The binder covers a largely helical patch on the catalytic domain of a resolvase/invertase-type recombinase from Streptosporangiaceae. The patch mixes nonpolar side chains with charged ones, many of them arginines, and takes in some adjoining loops. A 79-residue minibinder lies across it, using its second and third helices.

Target sequence: MITDDMLHTVLRRRAAGERVHDIRKDLIIPTGKRKGGNPSPASIYRALAGYEKSQAYPESAEAARAEFAELRLATG

Starting binder: MKASNRRRLRSVKRKLKRLARRFRAGGDSATDEAIVSILEDAIDRLTIIEDEPDDAMSDDELEEILRDFEDFVRSFVNS

A model of the two together, with the target as the first chain:
Amino acid sequence: MITDDMLHTVLRRRAAGERVHDIRKDLIIPTGKRKGGNPSPASIYRALAGYEKSQAYPESAEAARAEFAELRLATG
Amino acid sequence: MKASNRRRLRSVKRKLKRLARRFRAGGDSATDEAIVSILEDAIDRLTIIEDEPDDAMSDDELEEILRDFEDFVRSFVNS
């Protein structure tokens, strides 16, 4: 589970040239079953990719999420 | 590493490589370049895991990692 604070940390440190593999070791899951552990590399990669898509297509990203929510609620 | 898990790992790597090619071919925006960089990092990580199949990683740990990477690939299809 990648929090907003963890995402911002990853974004900042990657911009400074650090690798996800190294950054994840300093990230601590704040709640839940995995509390105190490090997030998996794949979850960080997914959060990074989602962030980059939202930056390029902010209105499309919001629209797609709203459409998915409406579709899931309207299925019946 | 089980043969089935090695095959899953290579399949995920192929899918990530295909995605990277599509983003590289589809645009020259900073966003597309950032996504390619992320995909290439993931590919490199999987390559390291593949090169050390009998290291301290159990089959259960490997399967969890593979599920996470498969979810990552799916995020590009379902997002």
């Amino acid at each position: 589970m990648i929090t907003d604070d963890m995402l911002h940390t990853v974004l900042r440190r990657r911009a400074a040239g650090e690798r996800v593999h190294d950054i994840r070791k300093d990230l601590i899951i704040p709640t839940g079953k995995r509390k105190g552990g490090n997030p998996s590399p794949a979850s960080i990669y997914r959060a990074l990719a989602g962030y980059e898509k939202s930056q390029a297509y902010p209105e499309s990203a919001e629209a797609a999420r709203a459409e998915f929510a409406e579709l899931r609620l309207a299925t019946g | 590493m089980k043969a089935s898990n090695r095959r899953r790992l290579r399949s995920v790597k192929r899918k990530l490589k295909r995605l990277a090619r599509r983003f590289r071919a589809g645009g020259d925006s900073a966003t597309d370049e950032a996504i390619v960089s992320i995909l290439e990092d993931a590919i490199d990580r999987l390559t390291i895991i593949e090169d050390e199949p009998d290291d301290a990683m159990s089959d259960d740990e490997l399967e969890e990692i593979l599920r996470d990477f498969e979810d990552f690939v799916r995020s590009f299809v379902n997002s």

All structures and outcomes here are predictions from a structural model, plausible but untested by experiment. Each candidate carries one or more changes to the binder and is compared with the running best, which at first is the starting design.

## Candidate 1

What follows from Ile38Glu, in the binder's second helix?

Prediction: The modelled interface deteriorates. Ile38 rests against target Tyr45 and Leu48, whereas the glutamate variant cannot be placed reliably on the target. A charged carboxylate is probably a poor partner for these largely nonpolar side chains.

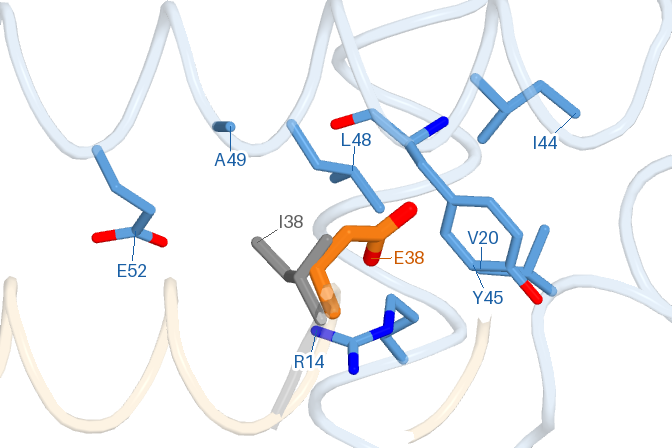
Ile38Glu overlaid on the earlier pose near target Tyr45 and Leu48, with the old side chain gray, the new one orange and target residues blue. The close-ups each come from a single predicted structure, whose polar contacts are dashed; the description keeps to bonds found in a majority of the models.

## Candidate 2

How does Asp41Tyr, a turn further along, fare?

Prediction: It is disfavored by the calculation. Asp41 forms a salt bridge with target Arg14, touches target Tyr45 and hydrogen-bonds to it through the backbone. The variant's pose is uncertain, but a neutral tyrosine cannot supply that salt bridge, which may explain the decline.

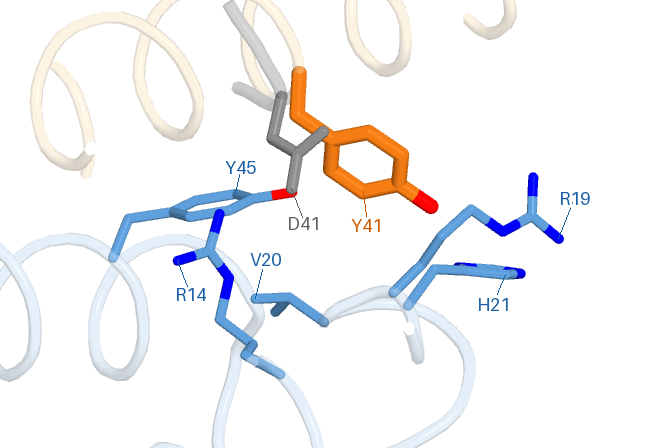
Asp41Tyr overlaid on the earlier pose near target Arg14 and Tyr45.

## Candidate 3

What is the effect of Arg45Met, also in the second helix?

Prediction: The modelled interface improves, and the change is kept. The arginine touches target His21, while methionine reaches Pro41 and Tyr45 as well. Binder Ile35 also gains contact with target Ala49, and binder Asp41 adds a hydrogen bond to target Tyr45. An uncharged, hydrophobic side chain seems to suit this cluster of rings.

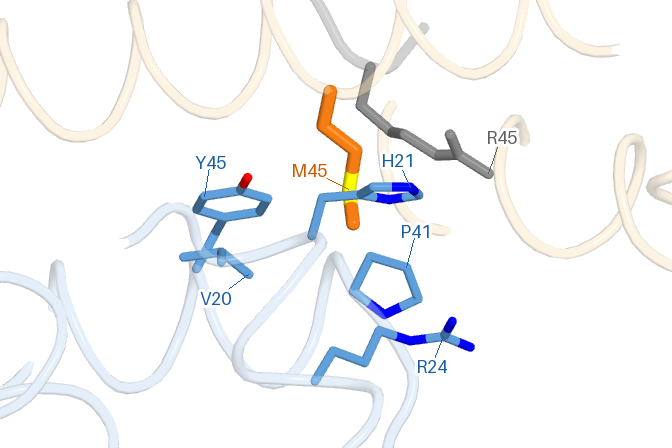
Arg45Met beside target His21, Pro41 and Tyr45.

## Candidate 4

What happens with Asp68Thr + Phe72Val + Phe76Val in the third helix?

Prediction: This candidate is far inferior by the score, and the model finds no dependable placement for it. In the running best, Asp68 hydrogen-bonds to target Ser40, Phe72 lies against Tyr45 and Arg46, and Phe76 grazes Ala49 and Lys53. Losing two rings and a charge may leave the helix too little grip, though no single change can be blamed.

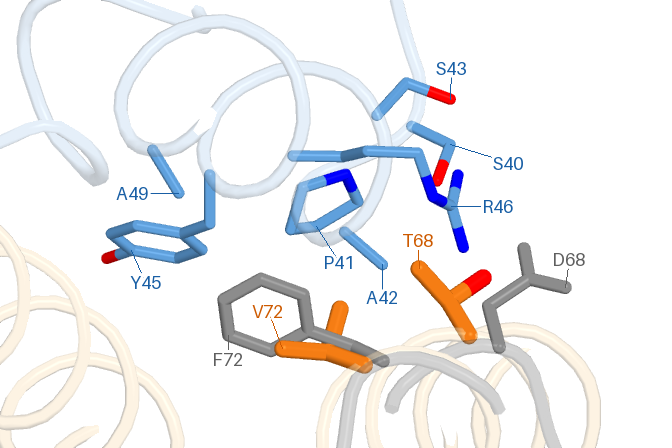
Phe72Val and Asp68Thr overlaid on the earlier pose near target Ser40, Tyr45 and Arg46.

## Candidate 5

How does the calculation treat Asp41Trp?

Prediction: It is strongly disfavored. The aspartate pairs with target Arg14 and hydrogen-bonds to Tyr45, while the tryptophan variant has no trustworthy pose. As with tyrosine, a bulky neutral ring appears unable to stand in for a small acid.

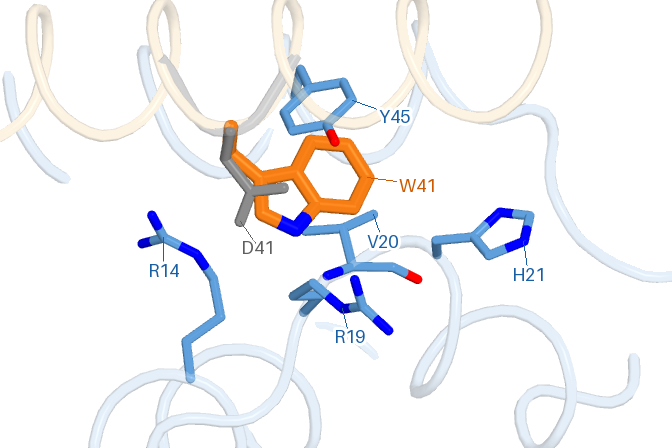
Asp41Trp overlaid on the earlier pose near target Arg14 and Tyr45.

## Candidate 6

What does Ile65Trp do in the third helix?

Prediction: The result is superior by the score and becomes the running best. Isoleucine meets only target Pro41; tryptophan keeps that contact and extends to Arg24. Its broad ring is well suited to lying against both a proline and an arginine, a likely source of the gain.

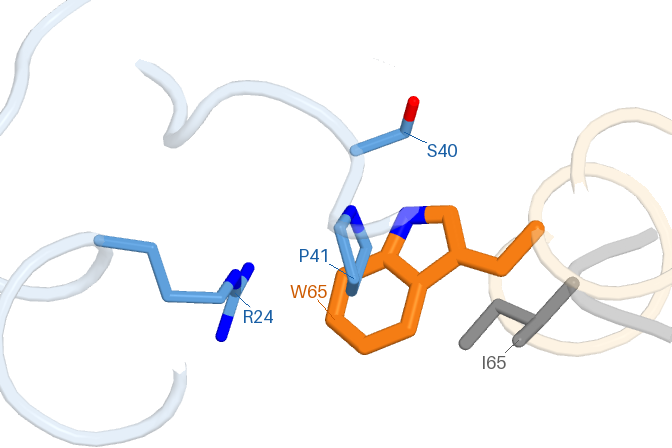
Ile65Trp beside target Arg24 and Pro41.

## Candidate 7

What comes of Phe69Val, one turn away?

Prediction: The modelled interface deteriorates sharply. Phe69 spans target Pro41, Ala42 and Tyr45, and with valine the binder's position becomes uncertain. Valine is hydrophobic too, but probably too short to cover the same surface.

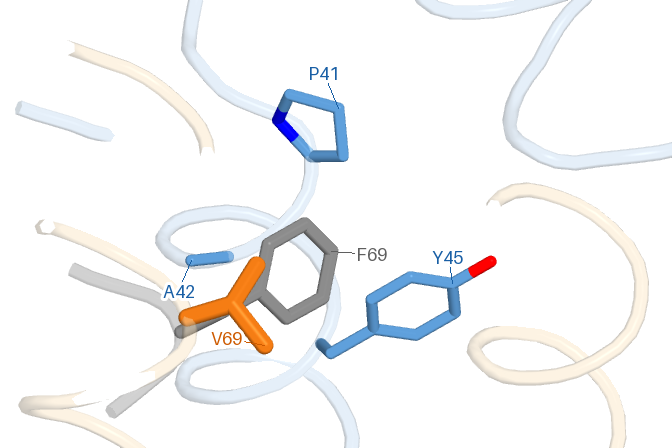
Phe69Val overlaid near target Pro41, Ala42 and Tyr45.

## Candidate 8

How does Phe72Leu fare by itself?

Prediction: The score is about level, so the running best stands. Leucine keeps the contact with target Arg46 and gives up the one with Tyr45, while binder Phe76 settles against target Ala49. An aromatic ring seems dispensable at position 72.

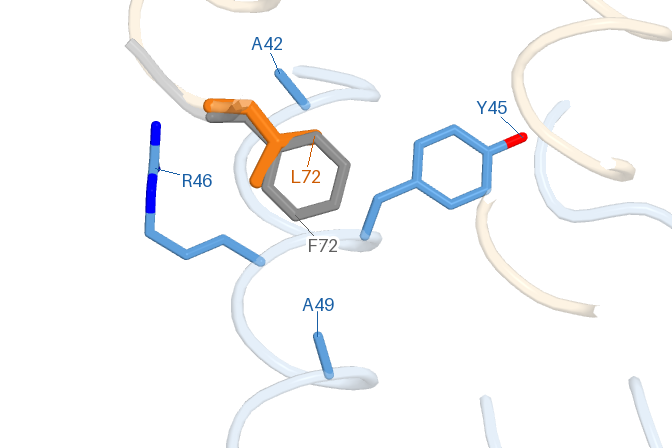
Phe72Leu near target Tyr45, Arg46 and Ala49.

## Candidate 9

What follows from Ile48Trp, late in the second helix?

Prediction: The modelled interface is essentially unchanged, and the tryptophan is not kept. Isoleucine only brushes target Arg19 and His21, whereas tryptophan makes fuller contact with His21. This position may be too peripheral for that to matter.

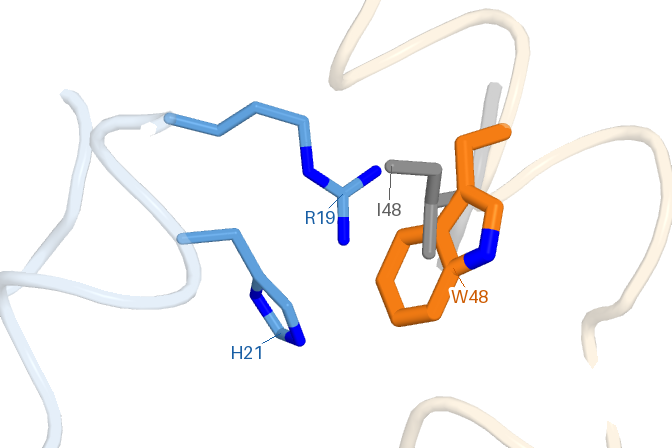
Ile48Trp beside target Arg19 and His21.

## Candidate 10

What is the effect of Met45Ile?

Prediction: The calculation has no clear preference, and methionine stays. Both side chains touch target His21, Pro41 and Tyr45, suggesting that either hydrophobic shape will serve. Elsewhere, binder Asp68 gains a salt bridge with target Arg34, while binder Asp41 loses a hydrogen bond to target Tyr45.

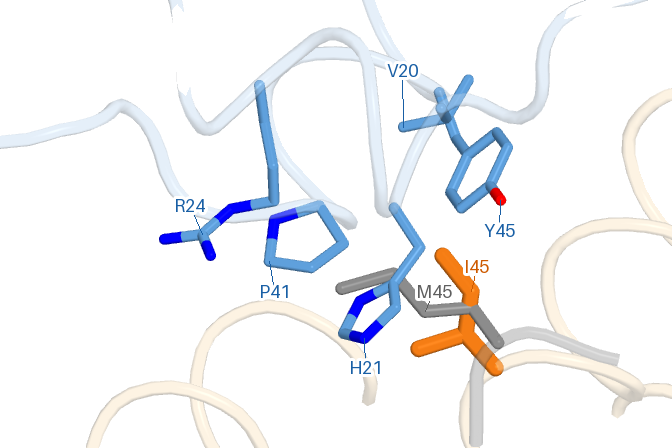
Met45Ile beside target His21, Pro41 and Tyr45.

## Candidate 11

What happens with Glu64Trp + Phe72Leu + Ser75Asp in the third helix?

Prediction: The set is favored by the calculation, and all three changes carry forward. Position 64 trades a salt bridge with target Arg34 for ring contacts with Arg34 and Ser40. Leu72 retains target Tyr45 and Arg46 and adds Ala42. Asp75 forms a salt bridge with Arg46, where serine had no lasting partner, and binder Phe76 gains contact with target Ala49. Phe72Leu alone is neutral, so the benefit probably involves one or both of the other changes.

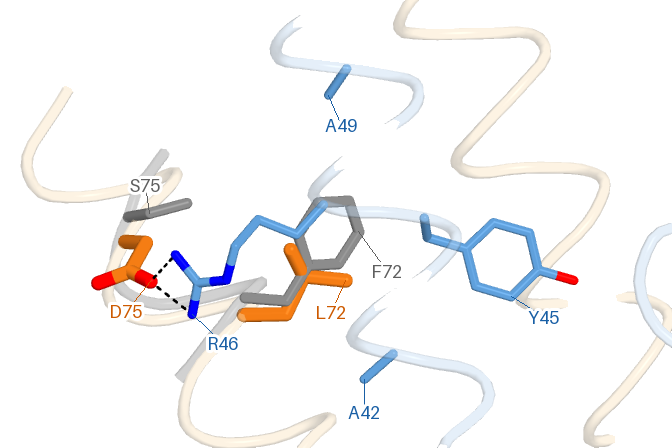
Phe72Leu and Ser75Asp near target Ala42, Tyr45 and Arg46.

## Candidate 12

How does Asp41Leu compare with the running best?

Prediction: It is far inferior by the score. Leucine still touches target Tyr45 and keeps the backbone hydrogen bond. The other hydrogen bond to Tyr45 disappears, along with the Arg14 salt bridge and a contact with Val20. Leucine resembles aspartate in shape, so the missing carboxylate, more than bulk, is the likely problem shared by the replacements here.

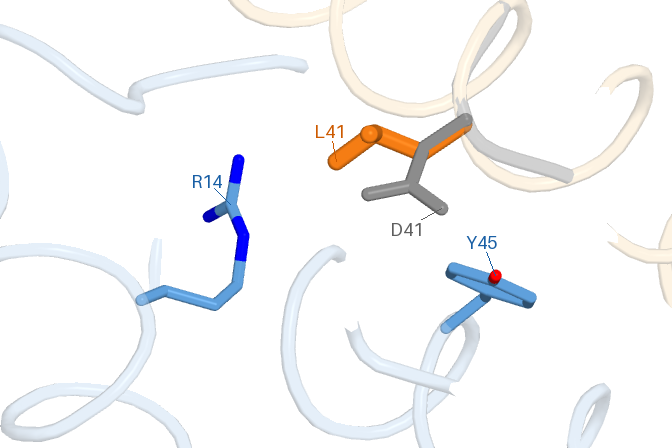
Asp41Leu near target Arg14 and Tyr45, with the old binder laid onto the new pose.

## Candidate 13

What comes of Asp41Tyr + Ala42Leu + Asp71Gln, spread over both helices?

Prediction: The modelled interface deteriorates greatly, leaving no reliable pose. In the running best, Asp41 pairs with target Arg14, binder Ala42 sits against target Tyr45, and Asp71 skims target Arg46. Asp41Tyr is already unfavorable alone, and the effects of its companions cannot be separated.

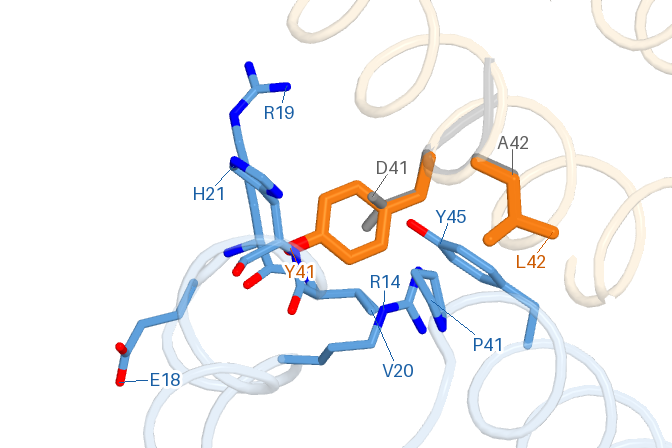
Asp41Tyr and Ala42Leu overlaid on the earlier pose near target Arg14, Val20 and Tyr45.

## Candidate 14

How does the calculation treat Ile38Trp?

Prediction: It is heavily disfavored. Tryptophan keeps target Tyr45 and Leu48 and adds Ala49 and Glu52. Binder Ile49 also gains target His21, and binder Glu61 forms a salt bridge with target Arg24. However, binder Thr31, Ile35 and Asp41 lose their contacts with target Ala56, Ala49 and Val20, respectively. The large ring may shift the helix out of its close fit.

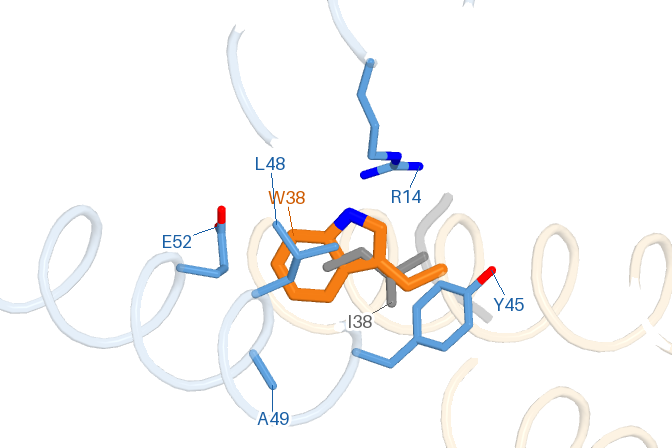
Ile38Trp among target Tyr45, Leu48, Ala49 and Glu52.

## Candidate 15

What does Leu72Ile do?

Prediction: The modelled interface deteriorates. Isoleucine retains target Ala42 and Arg46 but loses Tyr45, and binder Thr31 loses target Ala56. Candidate 8 gives up the same Tyr45 contact without cost, so the trouble may instead lie in how isoleucine's branch, closer to the backbone, fits the site.

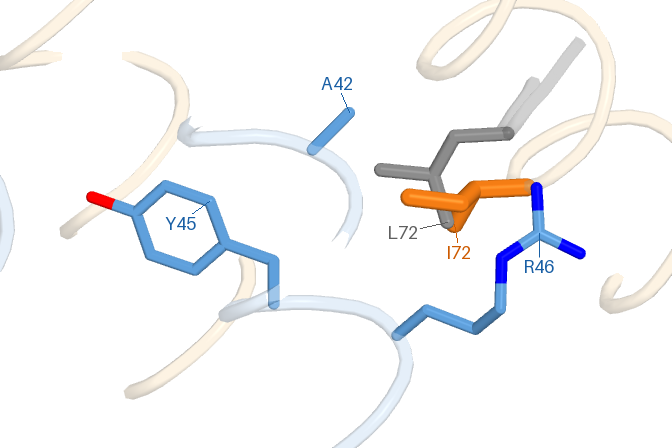
Leu72Ile beside target Ala42, Tyr45 and Arg46.

## Candidate 16

What follows from Ile35Met, early in the second helix?

Prediction: This candidate is superior by the score and takes over as the running best. Both residues touch target Ala49, so the contacts do not explain the gain. Flexible methionine may simply settle more comfortably over the small alanine.

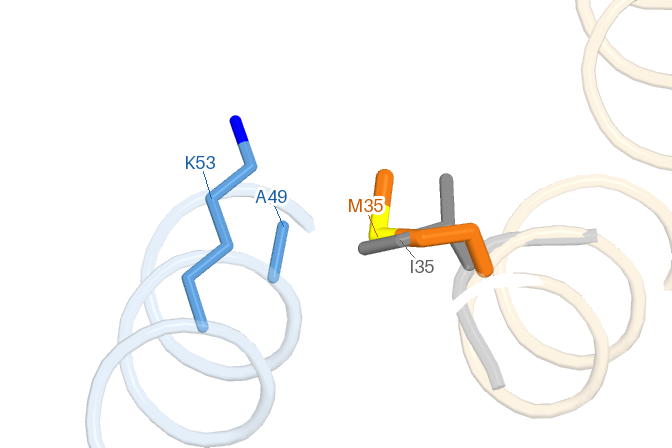
Ile35Met near target Ala49 and Lys53.

## Candidate 17

How does Phe76Ala, toward the end of the third helix, fare?

Prediction: The calculation disfavors it by a wide margin. Phenylalanine covers target Ala49, while alanine makes no persistent contact. Binder Asp75 also loses its salt bridge with target Arg46, although binder Asp68 gains contact with target Ala42. The ring probably helps hold this end of the helix against the target.

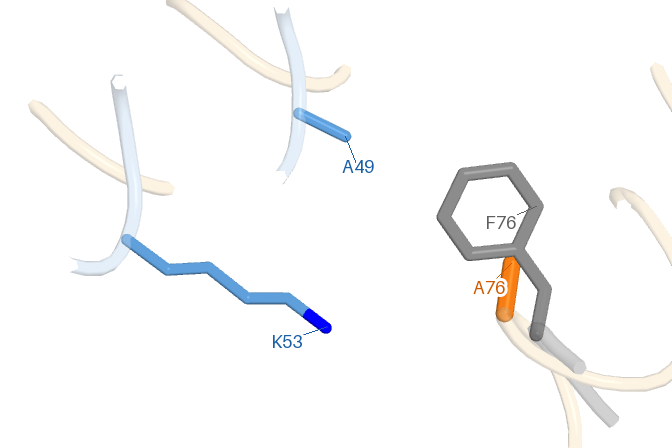
Phe76Ala near target Ala49 and Lys53.

## Candidate 18

What is the effect of Leu72Met?

Prediction: The variant is inferior by the score. Leucine in the current running best touches target Ala42 and Arg46, and methionine adds Tyr45. Binder Asp68 also gains contact with target Ala42 and a salt bridge with Arg46. These additions do not account for the decline, a reminder that more contacts need not mean a better fit.

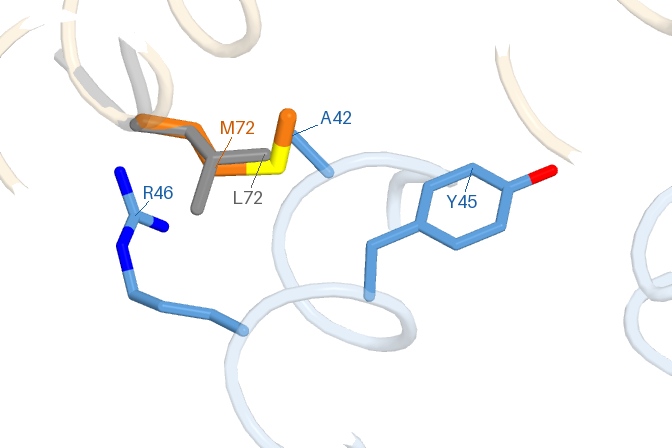
Leu72Met beside target Ala42, Tyr45 and Arg46.

## Candidate 19

What happens with Thr31Phe, near the start of the second helix?

Prediction: The modelled interface improves, and the change is kept. Threonine touches only target Ala56, while phenylalanine also reaches Glu52 and Lys53. The ring plausibly covers the nonpolar stems of these charged side chains, extending the interface along the target helix.

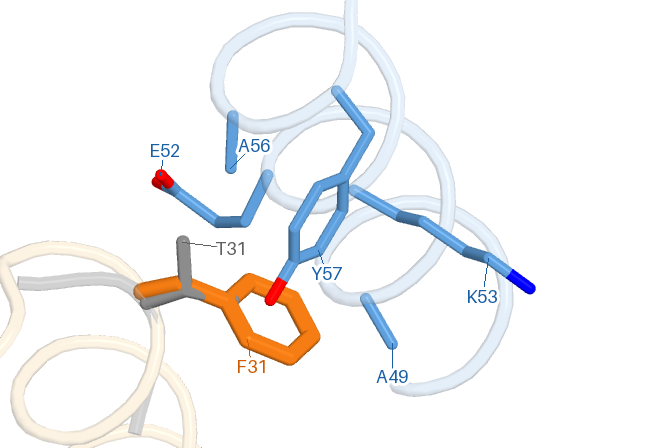
Thr31Phe beside target Glu52, Lys53 and Ala56.

## What the predictions favor

The best design overall is candidate 19, which carries Thr31Phe + Ile35Met + Arg45Met + Glu64Trp + Ile65Trp + Phe72Leu + Ser75Asp. It is far superior to the start by the score, and its interface is modelled with confidence.

Final binder: MKASNRRRLRSVKRKLKRLARRFRAGGDSAFDEAMVSILEDAIDMLTIIEDEPDDAMSDDELEWWLRDFEDLVRDFVNS

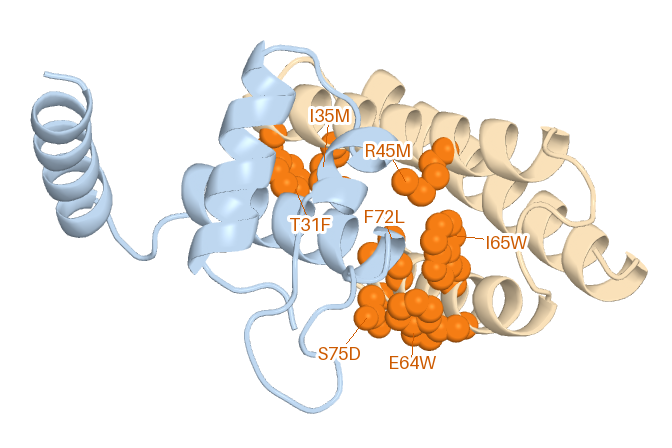
The whole final complex, with the target pale blue, the binder pale orange and side chains that differ from the start as orange spheres.

The predictions favor hydrophobic cover around target Tyr45, held by well-placed polar contacts. In the binder's second helix, that means Asp41 paired with target Arg14, a medium-sized nonpolar Ile38 against Tyr45 and Leu48, and methionine or isoleucine at position 45. Met35 over target Ala49 and Phe31 beside target Glu52, Lys53 and Ala56 extend the cover.

In the third helix, the model prefers large rings: Trp65 by target Arg24 and Pro41, Phe69 across target Pro41, Ala42 and Tyr45, and Phe76 over target Ala49. Position 72 takes leucine or phenylalanine. Trp64 near target Arg34 and Asp75 paired with target Arg46 are supported only as part of a combined change.

The calculations argue against replacing Asp41 with a neutral hydrophobic or aromatic residue, putting an acid or a bulky ring at 38, shrinking Phe69 or Phe76, and exchanging Leu72 for isoleucine or methionine.